This site asks a binder to handle charge and grease together: it is crowded with arginines, whose long side chains need polar partners, yet it also exposes hydrophobic patches. The target is a KaiB domain-containing protein from an Acidobacteriota bacterium, and the binder is an antibody Fv. All structures and changes in binding here are computed, not measured.

Target: MLLRRILRLVHPRPAVGKTRIELVLYVSAASSHTATARRNCEALLARFDQRRVRFEVCDISRHPDRAESDGICFTPVLMKKRPLPRAYVIGDLSNTAALMDLLVSCGVDPLR

Starting antibody, numbered sequentially along each chain: VH: QVQLQESGAEVMKPGASVKISCKATGYTFTDYWIEWVKQRPGHGLEWIGEIDLSDSDTYYNEKFKGKATFTADTSSNTAYMQLSSLTSEDSAVYYCARSDGALDYWGQGTTLTVSS VL: DIELTQSPATLSVTPGDSVSLSCRASQSPFFPIHWYQQKSHESPRLLIKYTNQLESGIPSRFSGSGSGTDFTLSINSVETEDFGMYFCQQRYFQTITFGGGTKLEIK

Computed backbone of the complex, before any changes:
Amino acid sequence: MLLRRILRLVHPRPAVGKTRIELVLYVSAASSHTATARRNCEALLARFDQRRVRFEVCDISRHPDRAESDGICFTPVLMKKRPLPRAYVIGDLSNTAALMDLLVSCGVDPLR
Amino acid sequence: QVQLQESGAEVMKPGASVKISCKATGYTFTDYWIEWVKQRPGHGLEWIGEIDLSDSDTYYNEKFKGKATFTADTSSNTAYMQLSSLTSEDSAVYYCARSDGALDYWGQGTTLTVSS
Amino acid sequence: DIELTQSPATLSVTPGDSVSLSCRASQSPFFPIHWYQQKSHESPRLLIKYTNQLESGIPSRFSGSGSGTDFTLSINSVETEDFGMYFCQQRYFQTITFGGGTKLEIK
Repeated sequence: MLLRRILRLVHPRPAVGKTRIELVLYVSAASSHTATARRNCEALLARFDQRRVRFEVCDISRHPDRAESDGICFTPVLMKKRPLPRAYVIGDLSNTAALMDLLVSCGVDPLR
Repeated sequence: QVQLQESGAEVMKPGASVKISCKATGYTFTDYWIEWVKQRPGHGLEWIGEIDLSDSDTYYNEKFKGKATFTADTSSNTAYMQLSSLTSEDSAVYYCARSDGALDYWGQGTTLTVSS
Repeated sequence: DIELTQSPATLSVTPGDSVSLSCRASQSPFFPIHWYQQKSHESPRLLIKYTNQLESGIPSRFSGSGSGTDFTLSINSVETEDFGMYFCQQRYFQTITFGGGTKLEIK
């Protein structure tokens, strides 16, 4: 609540639909950390305006070509695809600070 | 007063293409998304996809990739959906709806009949 | 990924009854849902957004609640104009999913 007010005052946002972050969570069906990474990512991102976020989950065993082209060597990893430059958050996202900072720096407002 | 007006009913042959229009009035067209929804009797509501009118970015339900194509003309406040390679499975009522996450205003629906 | 299961499929009631319609998400407990009414031969109409926020112009006998993956639309003292289909809907980022619907019909 207070954080949302402060962020709006310091970083005024343009009208609906102007700024968007594109994220891909790379996972492996064989990894015991897949469910944890997905749950942590969803829980955090759900606190933000969904219209400002594109999010997909990519299973590298089903899409090895995408993993190779995107340079994915580990799972789970969250890649910020847009806006450039690309950024990566390695691990199960149990520590939310990096993703939170990334969202705020891209102008994605919290819902509350 | 927000209103979405869709084009009239269409009867088409299999293999043809059709373009359904959705004209928006009463609000700033580029501030919202337009969602497209299919409804066949007995099948409920099925989301086809969306277009973000601020930048014309599109996103499609995987099921409808290659079937549906969204465009818009911001000078006439009109969104369009083209359906290609029509089959009898495409016979349905098609809705456009305004969205900011929830679909708060809906068009009247366009009935498409595909018959041989 | 997300499936919304509505139950019951049909609910037969007498005007004046109070009813609850269920919507269950298969996963993603952090995302709110929206509720729509569709009367025969009409377009859907938004009733409730973000789980519990009543839309402007919708009668106060409608309410929404829920937590986790279980959500409920409640109608206090059903009126004859309320009969029709009810759908729940969730947005999971860029993807929208509708439930299969509940038909509210006169007993």

At the outset, the heavy chain faces target Lys18, Arg20, Arg51 and Arg54. The light chain covers the helix around target Glu42 and the strand carrying Phe55.

## Variant 1: light-chain R91Y

Light-chain Arg91, in CDR-L3, only grazes target Gln50. From what the model says, R91Y likely diminishes binding. No reliable pose emerges, and so slight an original contact does not explain the loss.

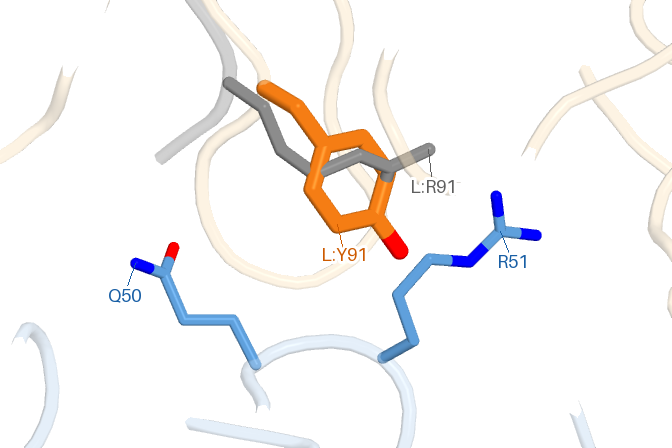
Light-chain R91Y near target Gln50 and Arg51, with the old side chain gray, the new one orange and target residues blue. Throughout, dashed lines are the polar contacts of just the one model drawn; the text counts only contacts that most of the models share.

## Variant 2: light-chain R91L

The same arginine beside target Gln50 becomes leucine. The predicted consequence for complex formation is a loss. The pose is again uncertain. Since both an aromatic and an aliphatic replacement fall short, arginine's reach or charge may matter here.

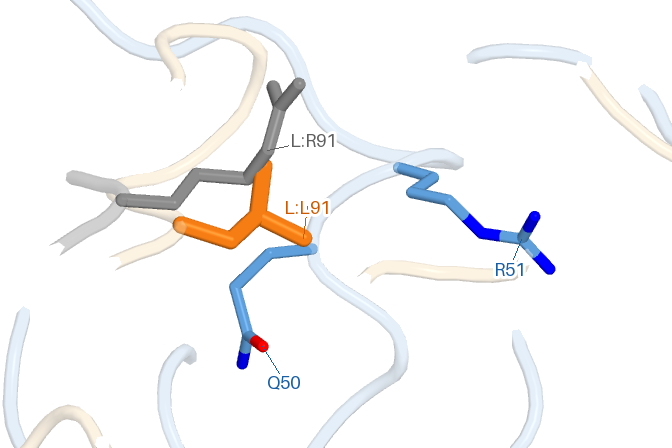
Light-chain R91L near target Gln50 and Arg51.

## Variant 3: heavy-chain W33F + light-chain Q94E

Heavy-chain Trp33, in CDR-H1, lies against target Arg51, while light-chain Gln94, in CDR-L3, hydrogen-bonds to the backbone of target Phe55. With both substituted, the binder is predicted to underperform the running best. The model cannot place it confidently. A smaller ring or the lost amide could be responsible.

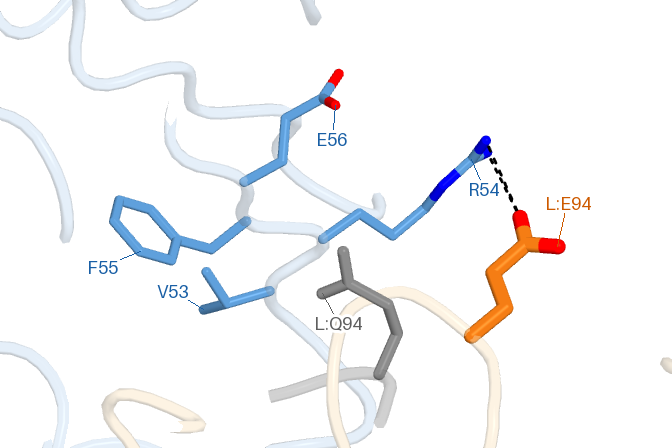
Light-chain Q94E beside target Val53 to Glu56.

## Variant 4: light-chain F31G

Light-chain Phe31, in CDR-L1, rests on target Ala46 and Gln50. Following F31G, predicted binding is sharply reduced. No dependable pose remains. Glycine removes the ring and frees the backbone, so the loop probably loses a close fit to the helices.

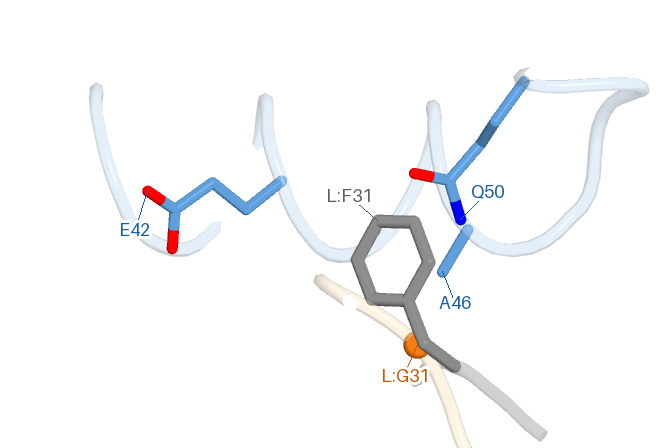
Light-chain F31G opposite target Glu42, Ala46 and Gln50.

## Variant 5: light-chain Q94E

Here light-chain Gln94, the partner of the target Phe55 backbone, changes alone. Carrying Q94E, the modeled complex appears less stable than the running best. Its geometry is uncertain, but glutamate cannot donate a hydrogen bond as glutamine can, which may be the cause. This substitution could account for variant 3, leaving the effect of W33F unknown.

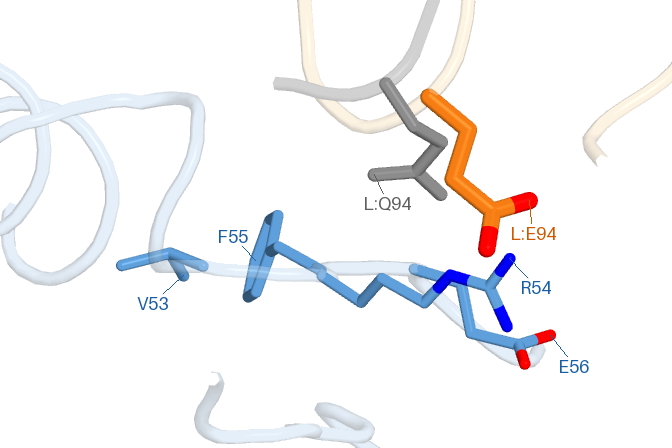
Light-chain Q94E, overlaid on the earlier pose, beside target Val53 to Glu56.

## Variant 6: heavy-chain Y59W + light-chain Y92F

Heavy-chain Tyr59, in CDR-H2, brushes target Arg54. Light-chain Tyr92, in CDR-L3, hydrogen-bonds to target Glu42 and packs against it and Phe55. Modeling suggests that the pair greatly loosens binding. There is no trustworthy pose. Phenylalanine lacks the hydroxyl suited to Glu42, but tryptophan's bulk could also be at fault.

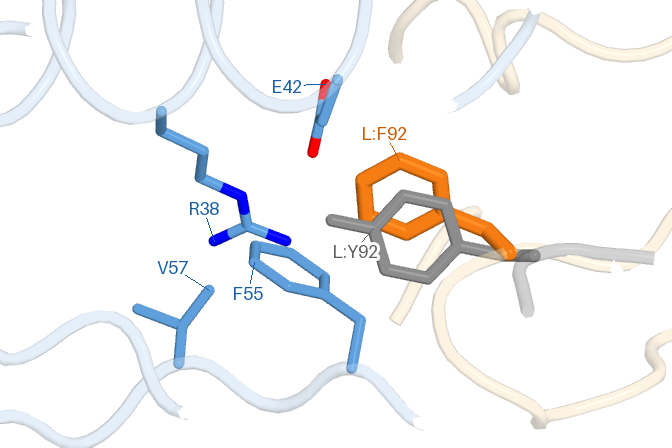
Light-chain Y92F, overlaid on the earlier pose, near target Arg38, Glu42 and Phe55.

## Variant 7: heavy-chain T58I + L103F + light-chain F31Y

Heavy-chain Thr58 hardly reaches target Arg54, heavy-chain Leu103 has no consistent target contact, and light-chain Phe31 covers target Ala46 and Gln50. By the model's account, these substitutions likely diminish binding severely. The pose is unresolved. An added hydroxyl might disturb the fit at position 31, though either heavy-chain change could distort its loop.

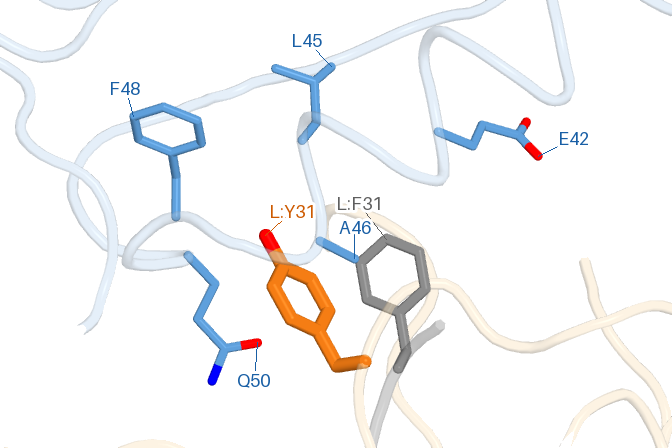
Light-chain F31Y near target Leu45, Ala46 and Gln50.

## Variant 8: heavy-chain S54F

Heavy-chain Ser54, in CDR-H2, sits against target Lys18. The computed consequence of S54F is a gain, making this the running best.

Phenylalanine still contacts Lys18, plausibly offering more surface to its aliphatic stem. The pose also shifts: heavy-chain Trp33 picks up target Gln50, light-chain Phe31 leaves it, and heavy-chain Asp100 loses its backbone hydrogen bond to target Arg51. The benefit may therefore extend beyond the new ring.

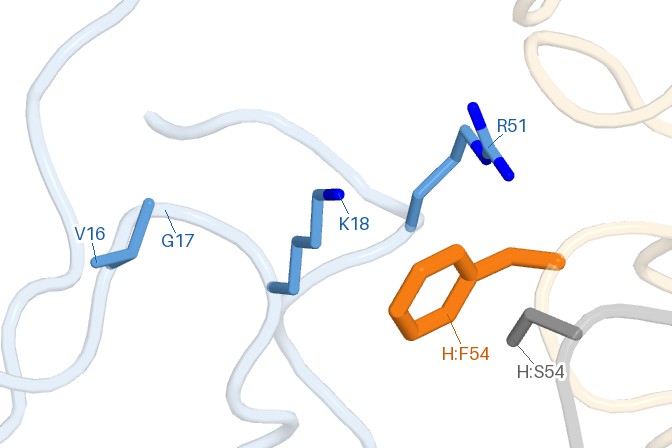
Heavy-chain S54F near target Val16, Gly17 and Lys18.

## Variant 9: heavy-chain D52Y + Y59S + light-chain I33A

In CDR-H2, heavy-chain Asp52 forms a salt bridge with target Arg20, and Tyr59 skims target Arg54. Light-chain Ile33 makes no steady target contact. This binder is predicted to far outperform the running best, and all three substitutions carry forward.

Heavy-chain Tyr52 packs against target Lys18 and hydrogen-bonds to its backbone, while Ser59 hydrogen-bonds to both arginines. Arg20 now pairs with heavy-chain Glu50, losing its bridges to positions 52 and 55. Light-chain Ala33 stays off the target, Phe31 regains target Gln50, and Ser28 hydrogen-bonds to target Glu42. The small serine may make room for this rearrangement, but no substitution can be credited alone.

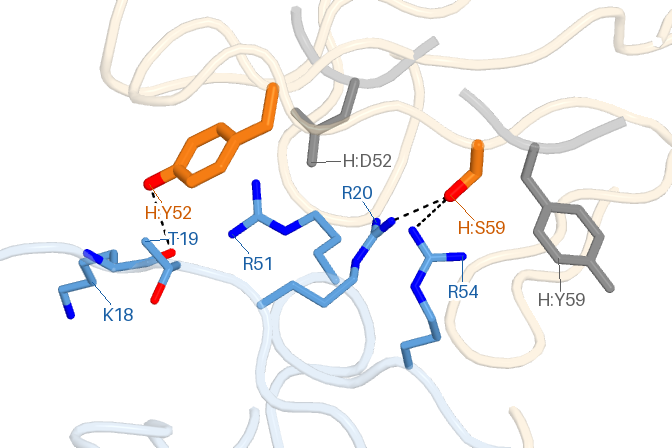
Heavy-chain D52Y + Y59S near target Lys18, Arg20 and Arg54.

## Variant 10: heavy-chain F54I + light-chain Q53R + F93L

Heavy-chain Phe54 now lies on target Gly17 and Thr19, and light-chain Gln53 grazes target Arg112. Light-chain Phe93, in CDR-L3, packs against target Leu45, Gln50, Val53 and Phe55, with a backbone hydrogen bond to Gln50. Following these substitutions, modeled binding is greatly reduced.

Heavy-chain Ile54 keeps only Gly17, light-chain Leu93 keeps only Phe55, and light-chain Arg53 finds no steady partner. The bridge from heavy-chain Glu50 to target Arg20 also disappears. The smaller side chains probably cover too little surface.

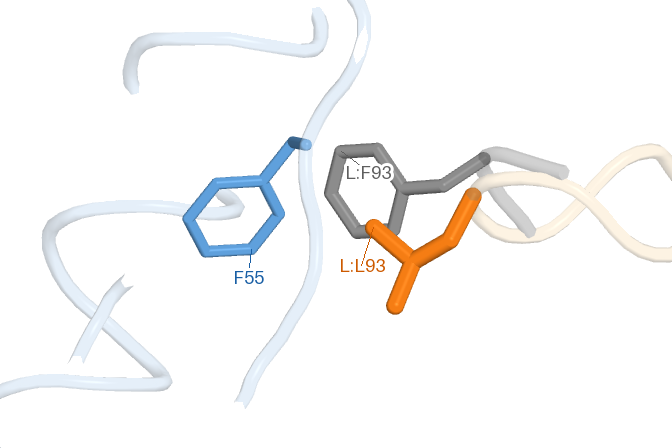
Light-chain F93L beside target Phe55, with the old binder overlaid on the new pose.

## Variant 11: heavy-chain L53P + S99D

Heavy-chain Leu53 has no lasting target contact, while Ser99, in CDR-H3, makes a backbone hydrogen bond to target Arg51. With both substitutions, the computed complex appears more stable, and it becomes the running best.

Asp99 retains that bond and adds a salt bridge to Arg51, an attractive explanation. Pro53 stays off the target but could contribute by stiffening CDR-H2.

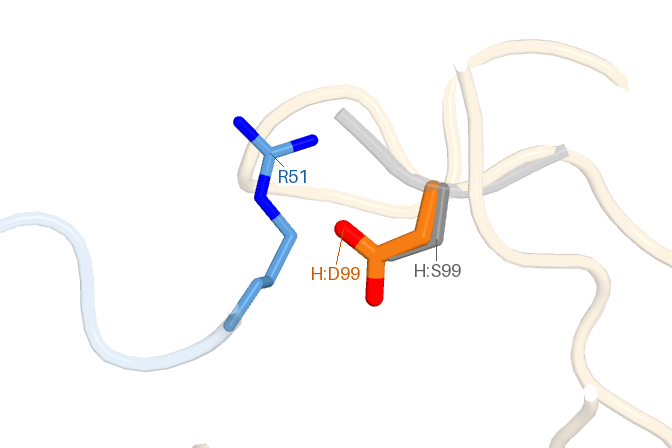
Heavy-chain S99D beside target Arg51.

## Variant 12: heavy-chain W33T + light-chain Y50F + F93E

Heavy-chain Trp33 packs against target Arg20 and Arg51, light-chain Tyr50 against target Leu111, and light-chain Phe93 against the patch around target Leu45 and Phe55. The model suggests that this combination loosens binding substantially. It yields no credible pose. Putting a carboxylate on a hydrophobic patch and removing the indole from the arginines are both plausible causes.

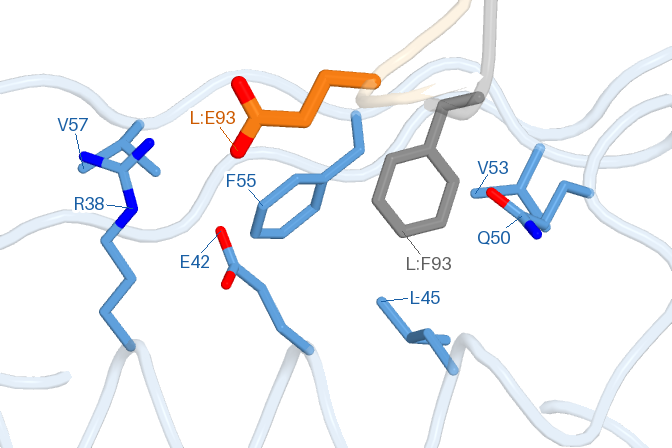
Light-chain F93E, overlaid on the earlier pose, near target Leu45, Val53 and Phe55.

## Variant 13: heavy-chain D31E + S59H

Heavy-chain Asp31 has no steady target partner, and Ser59 hydrogen-bonds to target Arg20 and Arg54. From what the model says, the pair likely has little effect on binding, so the running best stands.

Glu31 reaches target Val16, and heavy-chain Asp100 gains a salt bridge to target Arg51, but His59 bonds only to Arg54. The gains and the loss may cancel.

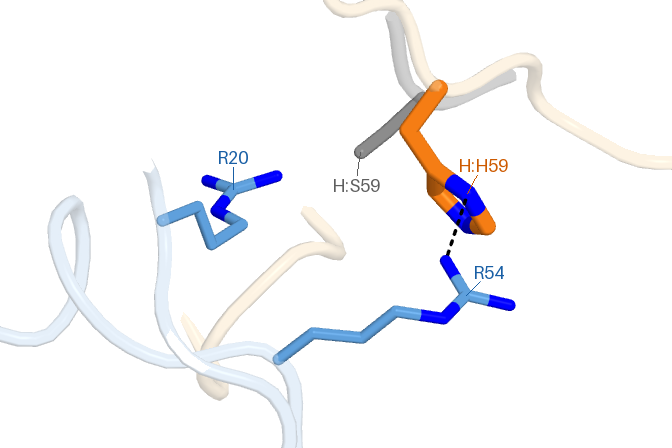
Heavy-chain S59H near target Arg20 and Arg54.

## Variant 14: light-chain F30Y

Light-chain Phe30, in CDR-L1, lies along target Arg39, Glu42 and Ala43. F30Y makes no appreciable difference to predicted complex formation and is not carried forward. Tyrosine covers the same residues, suggesting that the ring does the work and the hydroxyl is simply tolerated.

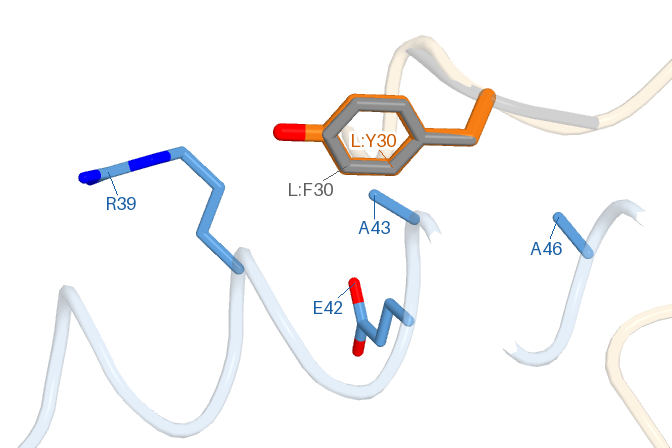
Light-chain F30Y against target Arg39, Glu42 and Ala43.

## Variant 15: heavy-chain D55N + light-chain F93I + Q94V

Heavy-chain Asp55 just reaches target Thr19. Light-chain Phe93 occupies its hydrophobic patch, and Gln94 packs against target Arg54 while bonding to the Phe55 backbone. The resulting binder is expected to fall far below the running best.

Asn55 remains peripheral, Ile93 loses target Val53, and Val94 loses the hydrogen bond. CDR-H2 also sheds contacts with target Lys18, Thr19 and Arg54. A weaker CDR-L3 hold on the strand may unsettle the wider interface.

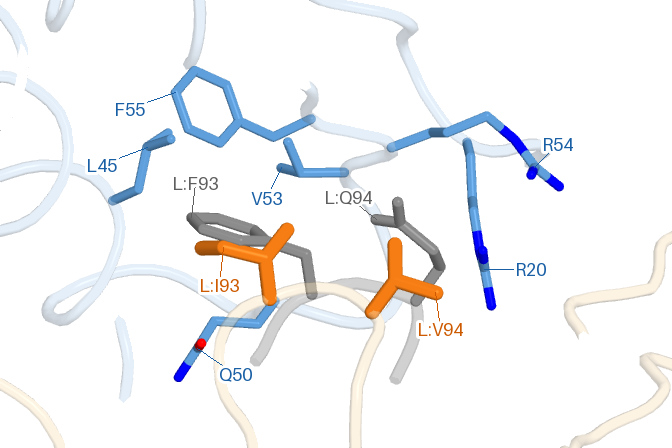
Light-chain F93I + Q94V near target Leu45, Val53, Arg54 and Phe55.

## Variant 16: heavy-chain Y32G + F54Q + light-chain R91E

Heavy-chain Tyr32 makes no consistent target contact, while Phe54 covers target Val16, Gly17 and Thr19. Light-chain Arg91 now packs against target Gln50 and Arg51, close to the like charge of Arg20. After these substitutions, predicted binding is much reduced.

The pose is indeterminate. Any relief of charge repulsion seems outweighed, perhaps by lost packing at positions 54 and 91 or a floppier CDR-H1.

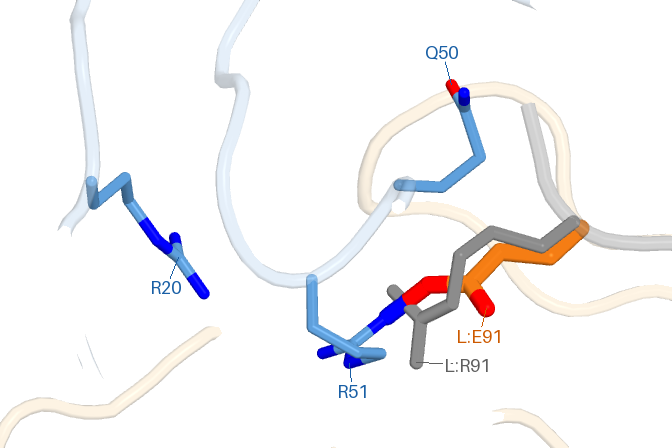
Light-chain R91E near target Arg20, Gln50 and Arg51.

## The resulting design

The overall best is variant 11, carrying heavy-chain D52Y + L53P + S54F + Y59S + S99D and light-chain I33A. It is predicted to bind far better than the start, with a confidently modeled interface.

Final sequence: VH: QVQLQESGAEVMKPGASVKISCKATGYTFTDYWIEWVKQRPGHGLEWIGEIYPFDSDTSYNEKFKGKATFTADTSSNTAYMQLSSLTSEDSAVYYCARDDGALDYWGQGTTLTVSS VL: DIELTQSPATLSVTPGDSVSLSCRASQSPFFPAHWYQQKSHESPRLLIKYTNQLESGIPSRFSGSGSGTDFTLSINSVETEDFGMYFCQQRYFQTITFGGGTKLEIK

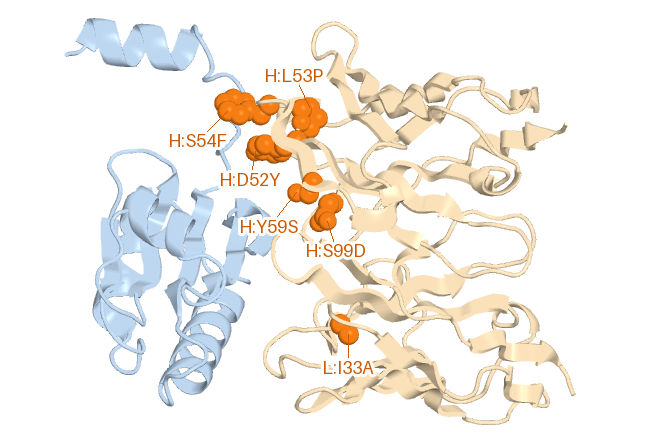
The final complex, with the target pale blue, the binder pale orange and side chains that differ from the start as orange spheres.

## What this target wants

On the heavy chain, the predictions favor aromatics at positions 52 and 54 against the target's Val16 to Thr19 loop, with Trp33 against Arg20 and Arg51. They also favor well-placed polar partners for the arginines: heavy-chain Glu50 for Arg20, Asp57 for Arg54, Asp99 for Arg51, and Ser59 between Arg20 and Arg54. Of the retained substitutions, only S54F was tested alone.

On the light chain, they favor phenylalanine or tyrosine at 30, Phe31 on the helices, Tyr92 at target Glu42, Phe93 on the hydrophobic patch, and Gln94 at the Phe55 backbone. The evidence for Tyr92 and Phe93 comes from combined substitutions.

The predictions argue against shrinking the interface aromatics, replacing light-chain Arg91 despite its positive neighbors, or adding acids merely because the site is basic.